# Side-chain changes in a minibinder against a HicA family toxin

The starting design is an 84-residue minibinder that lays its strands and adjoining loops against a type II toxin-antitoxin system HicA family toxin. All structures here are computer models, and every effect on binding is predicted from them rather than measured.

Target sequence: MRLTPISQPELIKALHRLGWEGPIYRSDHPFMIKEGRPPLKIANPHGEDISIDLLIRILRQAGISRKDWLQARLGK

Starting design: DPNTAYLALEVPVEQDLSFAEVERLARRVVRERFPAYRFVKLYRTDKGAEPDVVKWIAEIVRIGNLIPPSEFVVDGVRVRLITN

Predicted structure:
Amino acid sequence: MRLTPISQPELIKALHRLGWEGPIYRSDHPFMIKEGRPPLKIANPHGEDISIDLLIRILRQAGISRKDWLQARLGK
Amino acid sequence: DPNTAYLALEVPVEQDLSFAEVERLARRVVRERFPAYRFVKLYRTDKGAEPDVVKWIAEIVRIGNLIPPSEFVVDGVRVRLITN
């Protein structure tokens, strides 16, 4: 299964399923938090989907495997 | 910032607490249970999958070395410490 672009709202929903909390709007970019992880800045694409390249970077920063991501995106 | 941490406050929806009321609770919780931390700011966040609670995040900053509690309930509100 390959990664596909995702909207910011759907990214946030998937991150909630993976145990991330937020978003927290401290400045011009929201971020999310999870125990034992650095804060994760969420891209603000102004209505555009988050590209595959950006998504890969977000997942790497968040320590999320491809398998867990694909399950979370499907609502699992 | 390595000294920054957060408290997740899960308030039952039936309590219908205002921002000011949750902030007072968060300040009391920090004063009473987190003496090694200082309260900074309160945020309301998006709901997770739990429709029966309203989620709030208190930003706190470590000012000492005492080991804090990680999770407990006060006045029906679940409080969880989130560190990086």

The target site consists mostly of loops. Binder residues Tyr6, Tyr43, Ile57 and Ile82 cover a hydrophobic patch formed by target Ile24, Phe31 and Ile33. Around it, Lys55 and Arg80 form salt bridges with target Glu21, Glu59 pairs with target Arg26, and Thr83 hydrogen-bonds to target Glu35 and Gly36.

Each trial modifies the reference, the best design so far. Residues belong to the binder unless marked as the target's.

## Trial 1: lysine 41 to glutamate, glutamate 50 to arginine

With these two charge reversals, predicted affinity is lower than that of the reference. Neither Lys41 in strand 2 nor Glu50 in a loop has a steady target contact, and the variant cannot be placed reliably, so the contacts do not explain the loss. The starting design remains the reference.

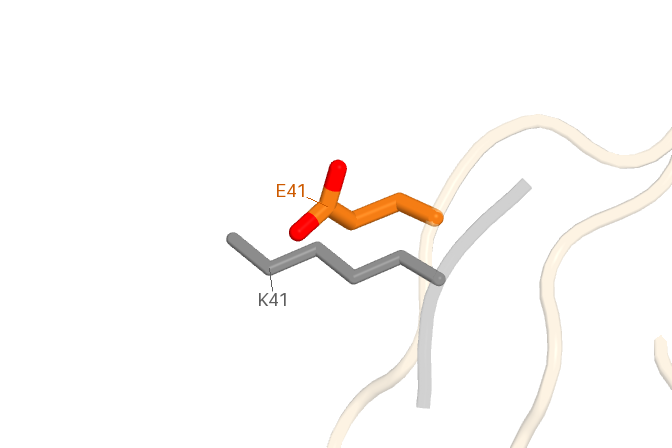
Lysine 41 to glutamate, with the old side chain gray and the new one orange; target residues, blue in close-ups, are too distant to appear here. The close-ups each come from a single predicted structure, whose polar contacts are dashed; the text follows the consensus of the predictions, so the two can differ.

## Trial 2: threonine 45 to tyrosine, glutamate 59 to aspartate

These changes greatly weaken predicted binding and are dropped. In the reference, loop residue Thr45 rests on target Gly22, and Glu59 reaches from strand 3 to target Arg26. The variant has no dependable pose. Tyrosine may be too bulky so near the target backbone, or aspartate too short for the salt bridge.

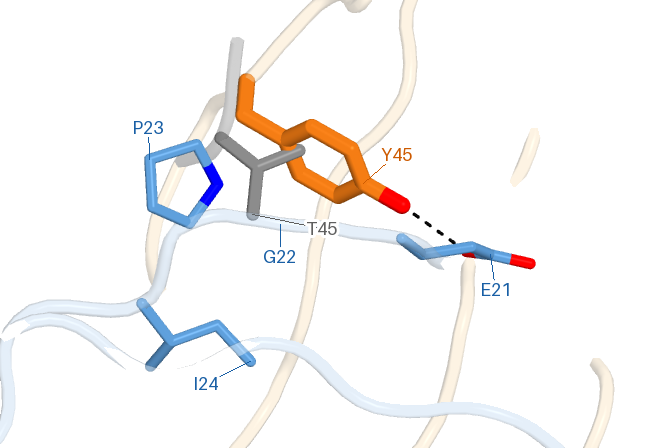
Threonine 45 to tyrosine, beside target Glu21, Gly22, Pro23 and Ile24.

## Trial 3: threonine 4 to isoleucine, tyrosine 6 to phenylalanine, isoleucine 82 to valine

The computed consequence for complex formation is little or no difference, so the reference stands. In strand 1, Ile4 only grazes target Arg26, while Phe6 keeps target Phe31 and Ile33 but loses Ile24. In strand 5, Val82 stays on target Ile33 and Lys34, trading Glu21 for Glu35. Thr45 gains hydrogen bonds to the backbone of target Gly22 and Pro23. Keeping an aromatic ring and a branched hydrophobic residue probably preserves the essential packing.

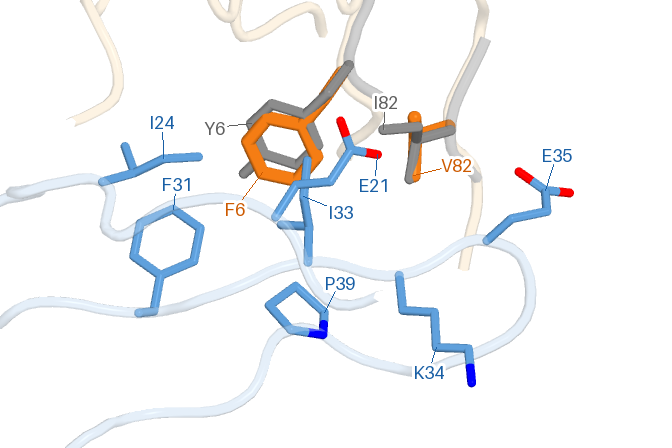
Isoleucine 82 to valine and tyrosine 6 to phenylalanine, with target residues including Ile24, Phe31, Ile33 and Lys34.

## Trial 4: leucine 81 to asparagine, asparagine 84 to glutamine

Grafting this pair onto the reference greatly loosens its modelled grip, and neither change is kept. Leu81 only brushes target Glu35, and the terminal Asn84 skims target Gly36 through Pro39. Such light contacts hardly explain why the variant has no reliable pose. A polar asparagine might unsettle strand 5.

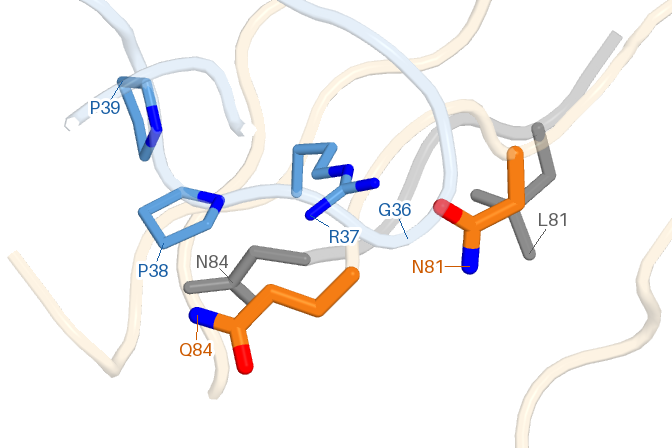
Asparagine 84 to glutamine and leucine 81 to asparagine, near target Gly36 through Pro39.

## Trial 5: threonine 83 to serine

The serine variant's predicted affinity is about the same as that of the reference, which stays. Serine retains the hydroxyl and this loop position's hydrogen bonds to target Glu35 and Gly36, so threonine's methyl group appears dispensable. Thr45 again gains its bonds to the target backbone, without evident benefit.

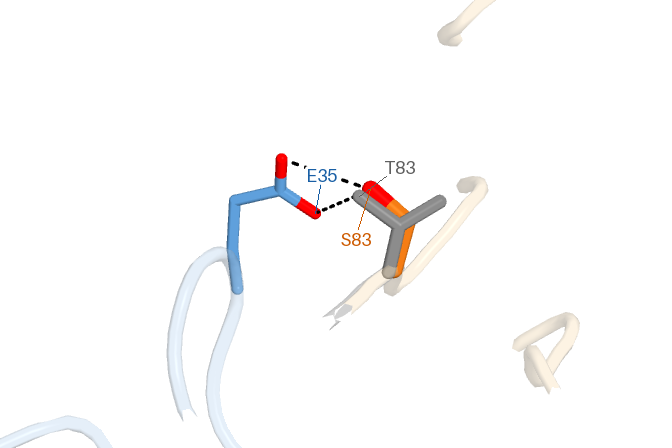
Threonine 83 to serine, beside target Glu35.

## Trial 6: threonine 83 to arginine

Arginine here has essentially no effect on predicted binding and is not adopted. The side-chain hydrogen bond to target Glu35 disappears with no salt bridge in its place, but the backbone-mediated bonds to target Glu35 and Gly36 persist. Together with serine, this suggests that the backbone matters most at this position.

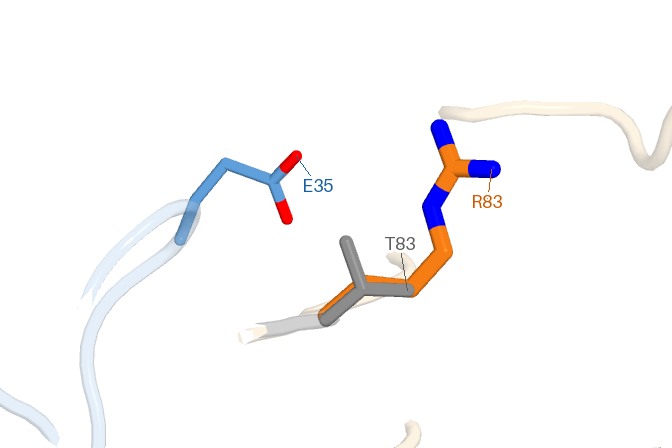
Threonine 83 to arginine, beside target Glu35.

## Trial 7: glutamate 59 to lysine

For complex formation, the predicted result of this reversal is a large loss, so glutamate stays. Glu59 pairs with target Arg26, whereas the lysine variant finds no convincing placement. The likely cause is that an attraction becomes a repulsion between positive charges.

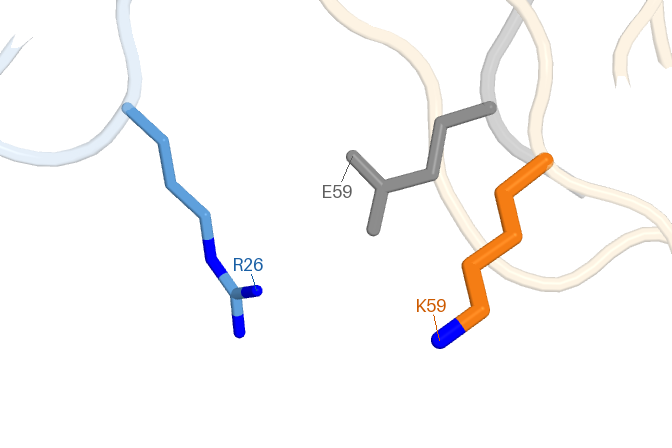
Glutamate 59 to lysine, beside target Arg26.

## Trial 8: tyrosine 6 to isoleucine, asparagine 84 to valine

Putting these changes into the reference sharply loosens its predicted hold, and both are discarded. Tyr6 spreads over target Ile24, Phe31 and Ile33, while Asn84 makes only glancing contact. The variant cannot be positioned with confidence. Since phenylalanine is tolerated in trial 3, loss of the ring is a plausible cause, though Val84 may contribute.

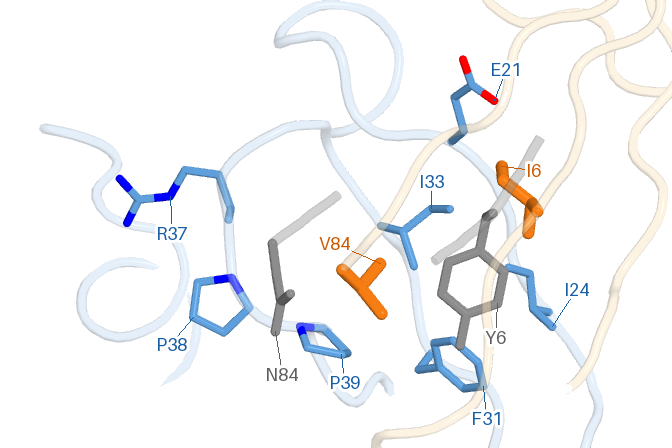
Tyrosine 6 to isoleucine and asparagine 84 to valine, with target Ile24, Phe31, Ile33 and Arg37 through Pro39.

## Trial 9: alanine 49 to aspartate

The aspartate variant's computed affinity is higher, and it becomes the reference. Ala49 sits in a loop without a steady target contact; Asp49 forms a salt bridge with Arg17 on a target helix. The gain probably comes from engaging a positive charge at the edge of the site while preserving the existing interface.

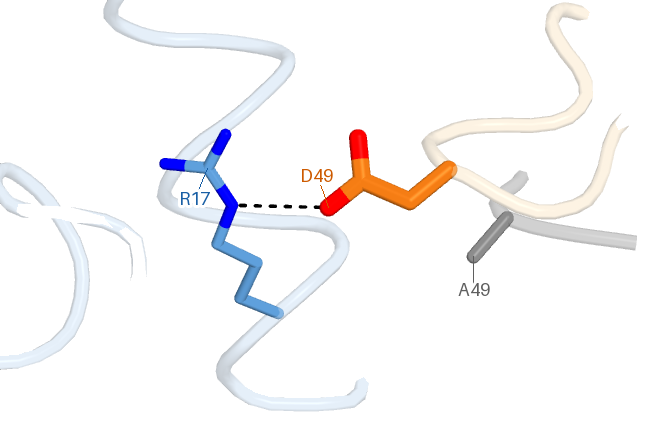
Alanine 49 to aspartate, beside target Arg17.

## Trial 10: tyrosine 6 to tryptophan, isoleucine 82 to lysine

Together these changes severely weaken predicted binding and are set aside. Trp6 covers the same target residues as tyrosine. Lys82 keeps contact with target Ile33 but leaves Lys34, and it forms a salt bridge with target Glu21 while Lys55 loses its own. Lysine may thus put a charge on the hydrophobic patch merely to replace an existing pair. Tryptophan's bulk could also cost something.

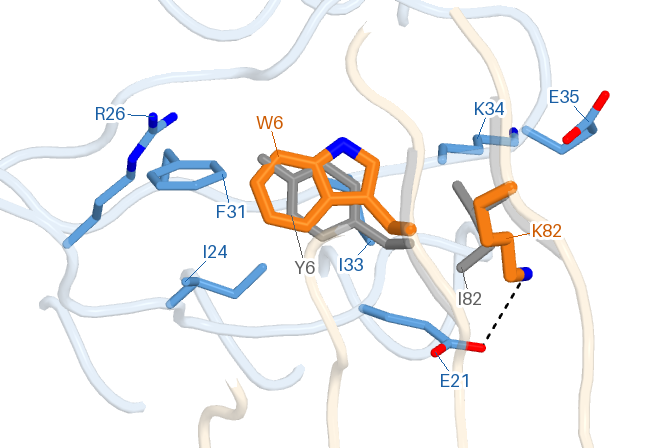
Tyrosine 6 to tryptophan and isoleucine 82 to lysine, with target residues including Glu21, Ile24, Phe31 and Ile33.

## Trial 11: alanine 8 to valine, serine 70 to arginine

The modelled consequence for complex formation is a large gain, and both changes enter the reference. Neither original residue has a steady target contact. Now Val8 in strand 1 lies against target Glu21, and Arg70 reaches from a loop to form a salt bridge with target Glu35.

Valine plausibly fills a gap while arginine supplies reach and complementary charge, but their shares cannot be separated. Thr45 also gains hydrogen bonds to the backbone of target Gly22 and Pro23, although these accompany no improvement in trials 3 and 5.

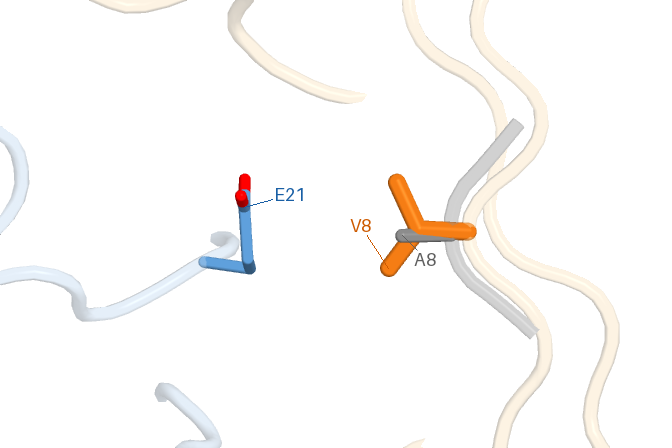
Alanine 8 to valine, beside target Glu21.

## Trial 12: tyrosine 43 to glutamine, lysine 55 to histidine, isoleucine 82 to methionine

Grafted onto the reference, this trio greatly loosens the predicted grip and is rejected. Gln43 in strand 2 still meets target Ile24, and Met82 keeps isoleucine's partners. In strand 3, His55 offers target Glu21 a hydrogen bond in place of lysine's packing and salt bridge. Asp46 leaves target Pro23, and new contacts arise with target His16 and Tyr25, suggesting a shifted fit. Histidine is usually neutral, so lost charge pairing is one possible cause.

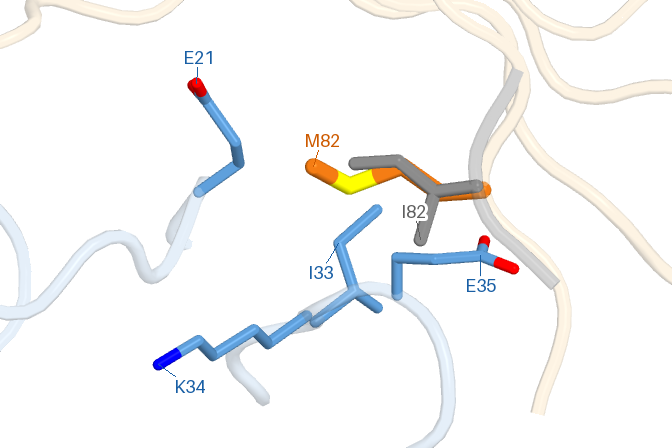
Isoleucine 82 to methionine, with target Glu21, Ile33, Lys34 and Glu35.

## Trial 13: aspartate 46 to glutamate, threonine 83 to serine

This variant's expected affinity is lower, leaving the reference in place. Glu46 rests on target Pro23, as aspartate does. Ser83 keeps the backbone-mediated bonds but here lacks the side-chain bond to target Glu35. Both serine and the loss of that bond are tolerated in an earlier background, so suspicion falls tentatively on the longer loop residue at 46.

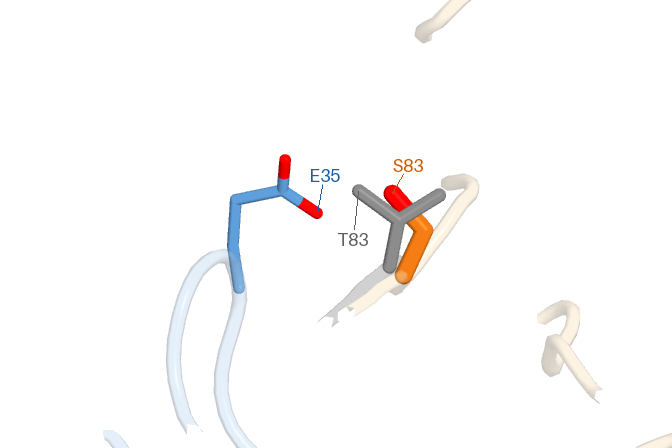
Threonine 83 to serine, next to target Glu35.

## Trial 14: tyrosine 43 to leucine, aspartate 49 to asparagine, isoleucine 57 to tyrosine

This combination weakens computed binding and is not kept. Leu43 still touches target Ile24. In strand 3, Tyr57 also retains target Ile24, adding contact with Ile33 and a hydrogen bond to Glu21, and new bonds form elsewhere to target Tyr25. However, neutral Asn49 loses the salt bridge to target Arg17, Tyr6 leaves target Phe31, and Val8 leaves target Glu21. These losses apparently outweigh the additions.

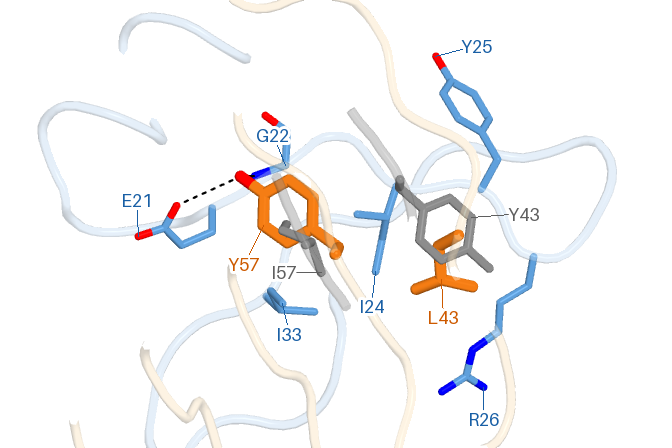
Isoleucine 57 to tyrosine and tyrosine 43 to leucine, with target residues including Glu21, Ile24, Tyr25 and Ile33.

## Trial 15: glycine 48 to leucine, isoleucine 82 to lysine

The predicted effect on complex formation is a large loss, so the reference holds. Loop residue Gly48 grazes target His16, whereas Leu48 leans on target Lys13. Lys82 gives up target Glu21 and Lys34, lying against Ile33 and Glu35. The salt bridges to target Arg17 and Arg26 vanish, as does Tyr6's contact with target Phe31. Either a less flexible loop or a charge on the patch could displace the binder.

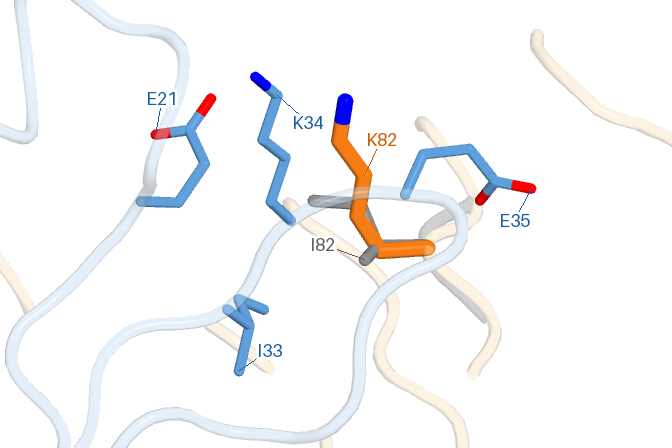
Isoleucine 82 to lysine, with target Glu21, Ile33, Lys34 and Glu35.

## Trial 16: threonine 45 to methionine

Placing methionine here greatly loosens the modelled grip, and threonine stays. Met45 still touches target Gly22 but has no hydroxyl to bond with the backbone of target Gly22 and Pro23. Asp46 also loses target Pro23, and Asp49 its salt bridge to target Arg17. A larger side chain probably pushes this loop away, which would fit the tyrosine variant too.

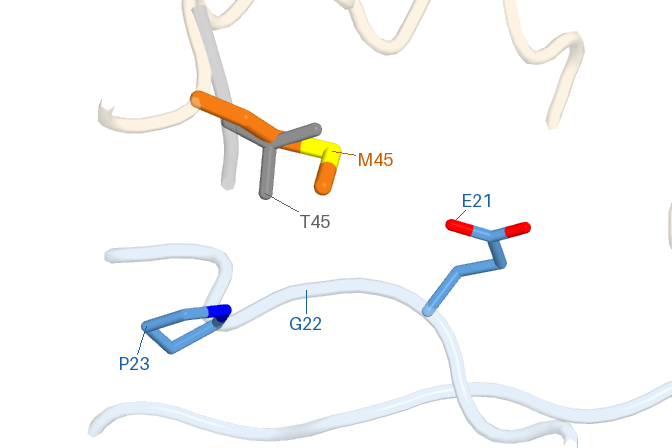
Threonine 45 to methionine, beside target Glu21, Gly22 and Pro23.

## Trial 17: arginine 44 to lysine, valine 54 to alanine, phenylalanine 72 to valine

Predicted affinity is higher with these changes, and all three join the reference. Position 44 in strand 2 only brushes target Pro23 before and after. Positions 54 and 72, in strands 3 and 4, have no steady target contact in either design. The contacts do not explain the gain.

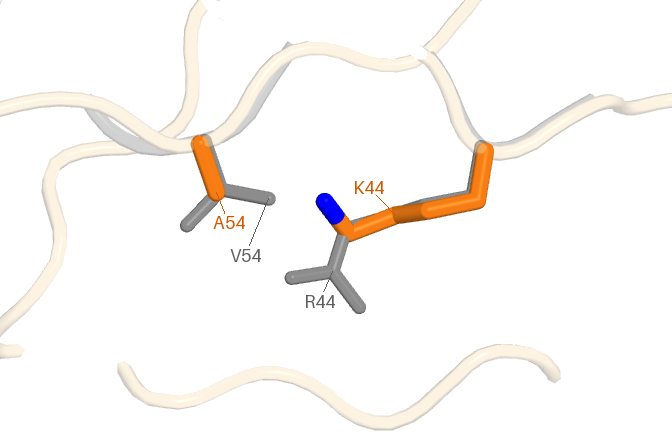
Arginine 44 to lysine and valine 54 to alanine, with no target residue near enough to draw.

## Trial 18: leucine 81 to phenylalanine, isoleucine 82 to leucine

These strand 5 changes weaken predicted binding and are dropped. Phe81, like leucine, scarcely reaches target Glu35. Leu82 keeps target Glu21 and Ile33 but exchanges Lys34 for Glu35, and Thr83 loses its side-chain bond to target Glu35. Different branching at 82 or extra bulk at 81 may alter how the strand sits.

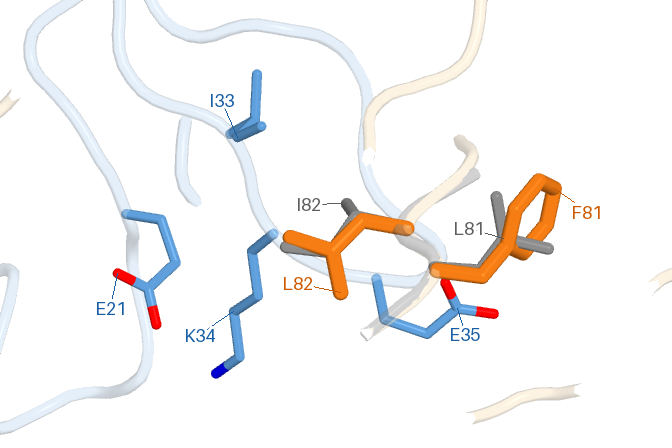
Isoleucine 82 to leucine and leucine 81 to phenylalanine, with target Glu21, Ile33, Lys34 and Glu35.

## Trial 19: lysine 55 to glutamate, glutamate 59 to leucine, arginine 70 to lysine

The computed consequence for complex formation is a large loss, and the reference is retained. The original residues form salt bridges with target Glu21, Arg26 and Glu35, respectively; the variant has no trustworthy pose. Glu55 would likely repel target Glu21, and Leu59 cannot pair with target Arg26. Lys70 at least preserves its charge, but no change is isolated.

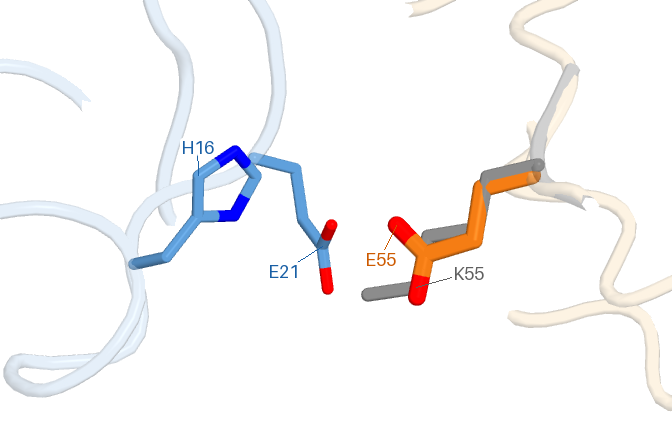
Lysine 55 to glutamate, with the variant laid onto the reference's pose near target His16 and Glu21.

## The final design and what the target wants

The best design comes from trial 17 and is predicted to bind far better than the start. It carries alanine 8 to valine, arginine 44 to lysine, alanine 49 to aspartate, valine 54 to alanine, serine 70 to arginine and phenylalanine 72 to valine.

Final design: DPNTAYLVLEVPVEQDLSFAEVERLARRVVRERFPAYRFVKLYKTDKGDEPDVAKWIAEIVRIGNLIPPREVVVDGVRVRLITN

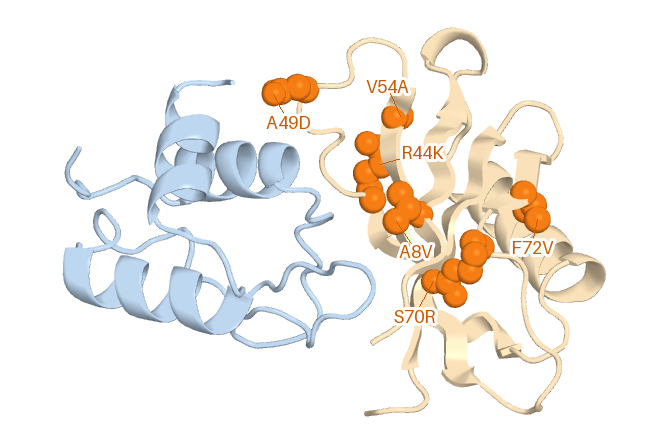
The whole final complex, with the target pale blue, the binder pale orange and side chains that differ from the start as orange spheres.

The predictions favor hydrophobic cover for target Ile24, Phe31 and Ile33: tyrosine or phenylalanine at binder position 6 and isoleucine or valine at 82, supported by Tyr43 and Ile57, with Val8 against target Glu21. These preferences are inferred from combined changes.

Around that patch, they favor complementary charges. Acidic Asp49 and Glu59 face target Arg17 and Arg26, basic Lys55 and Arg80 face target Glu21, and Arg70 faces target Glu35. Single changes support positions 49 and 59 most directly. Small, hydroxyl-bearing Thr45 suits the target backbone at Gly22 and Pro23, while position 83 tolerates serine or arginine with its backbone bonds intact.

The predictions argue most clearly against bulk at 45 and positive charge at 59. Less directly, they disfavor lysine at 82, losing the ring at 6 and removing the positive charge at 55.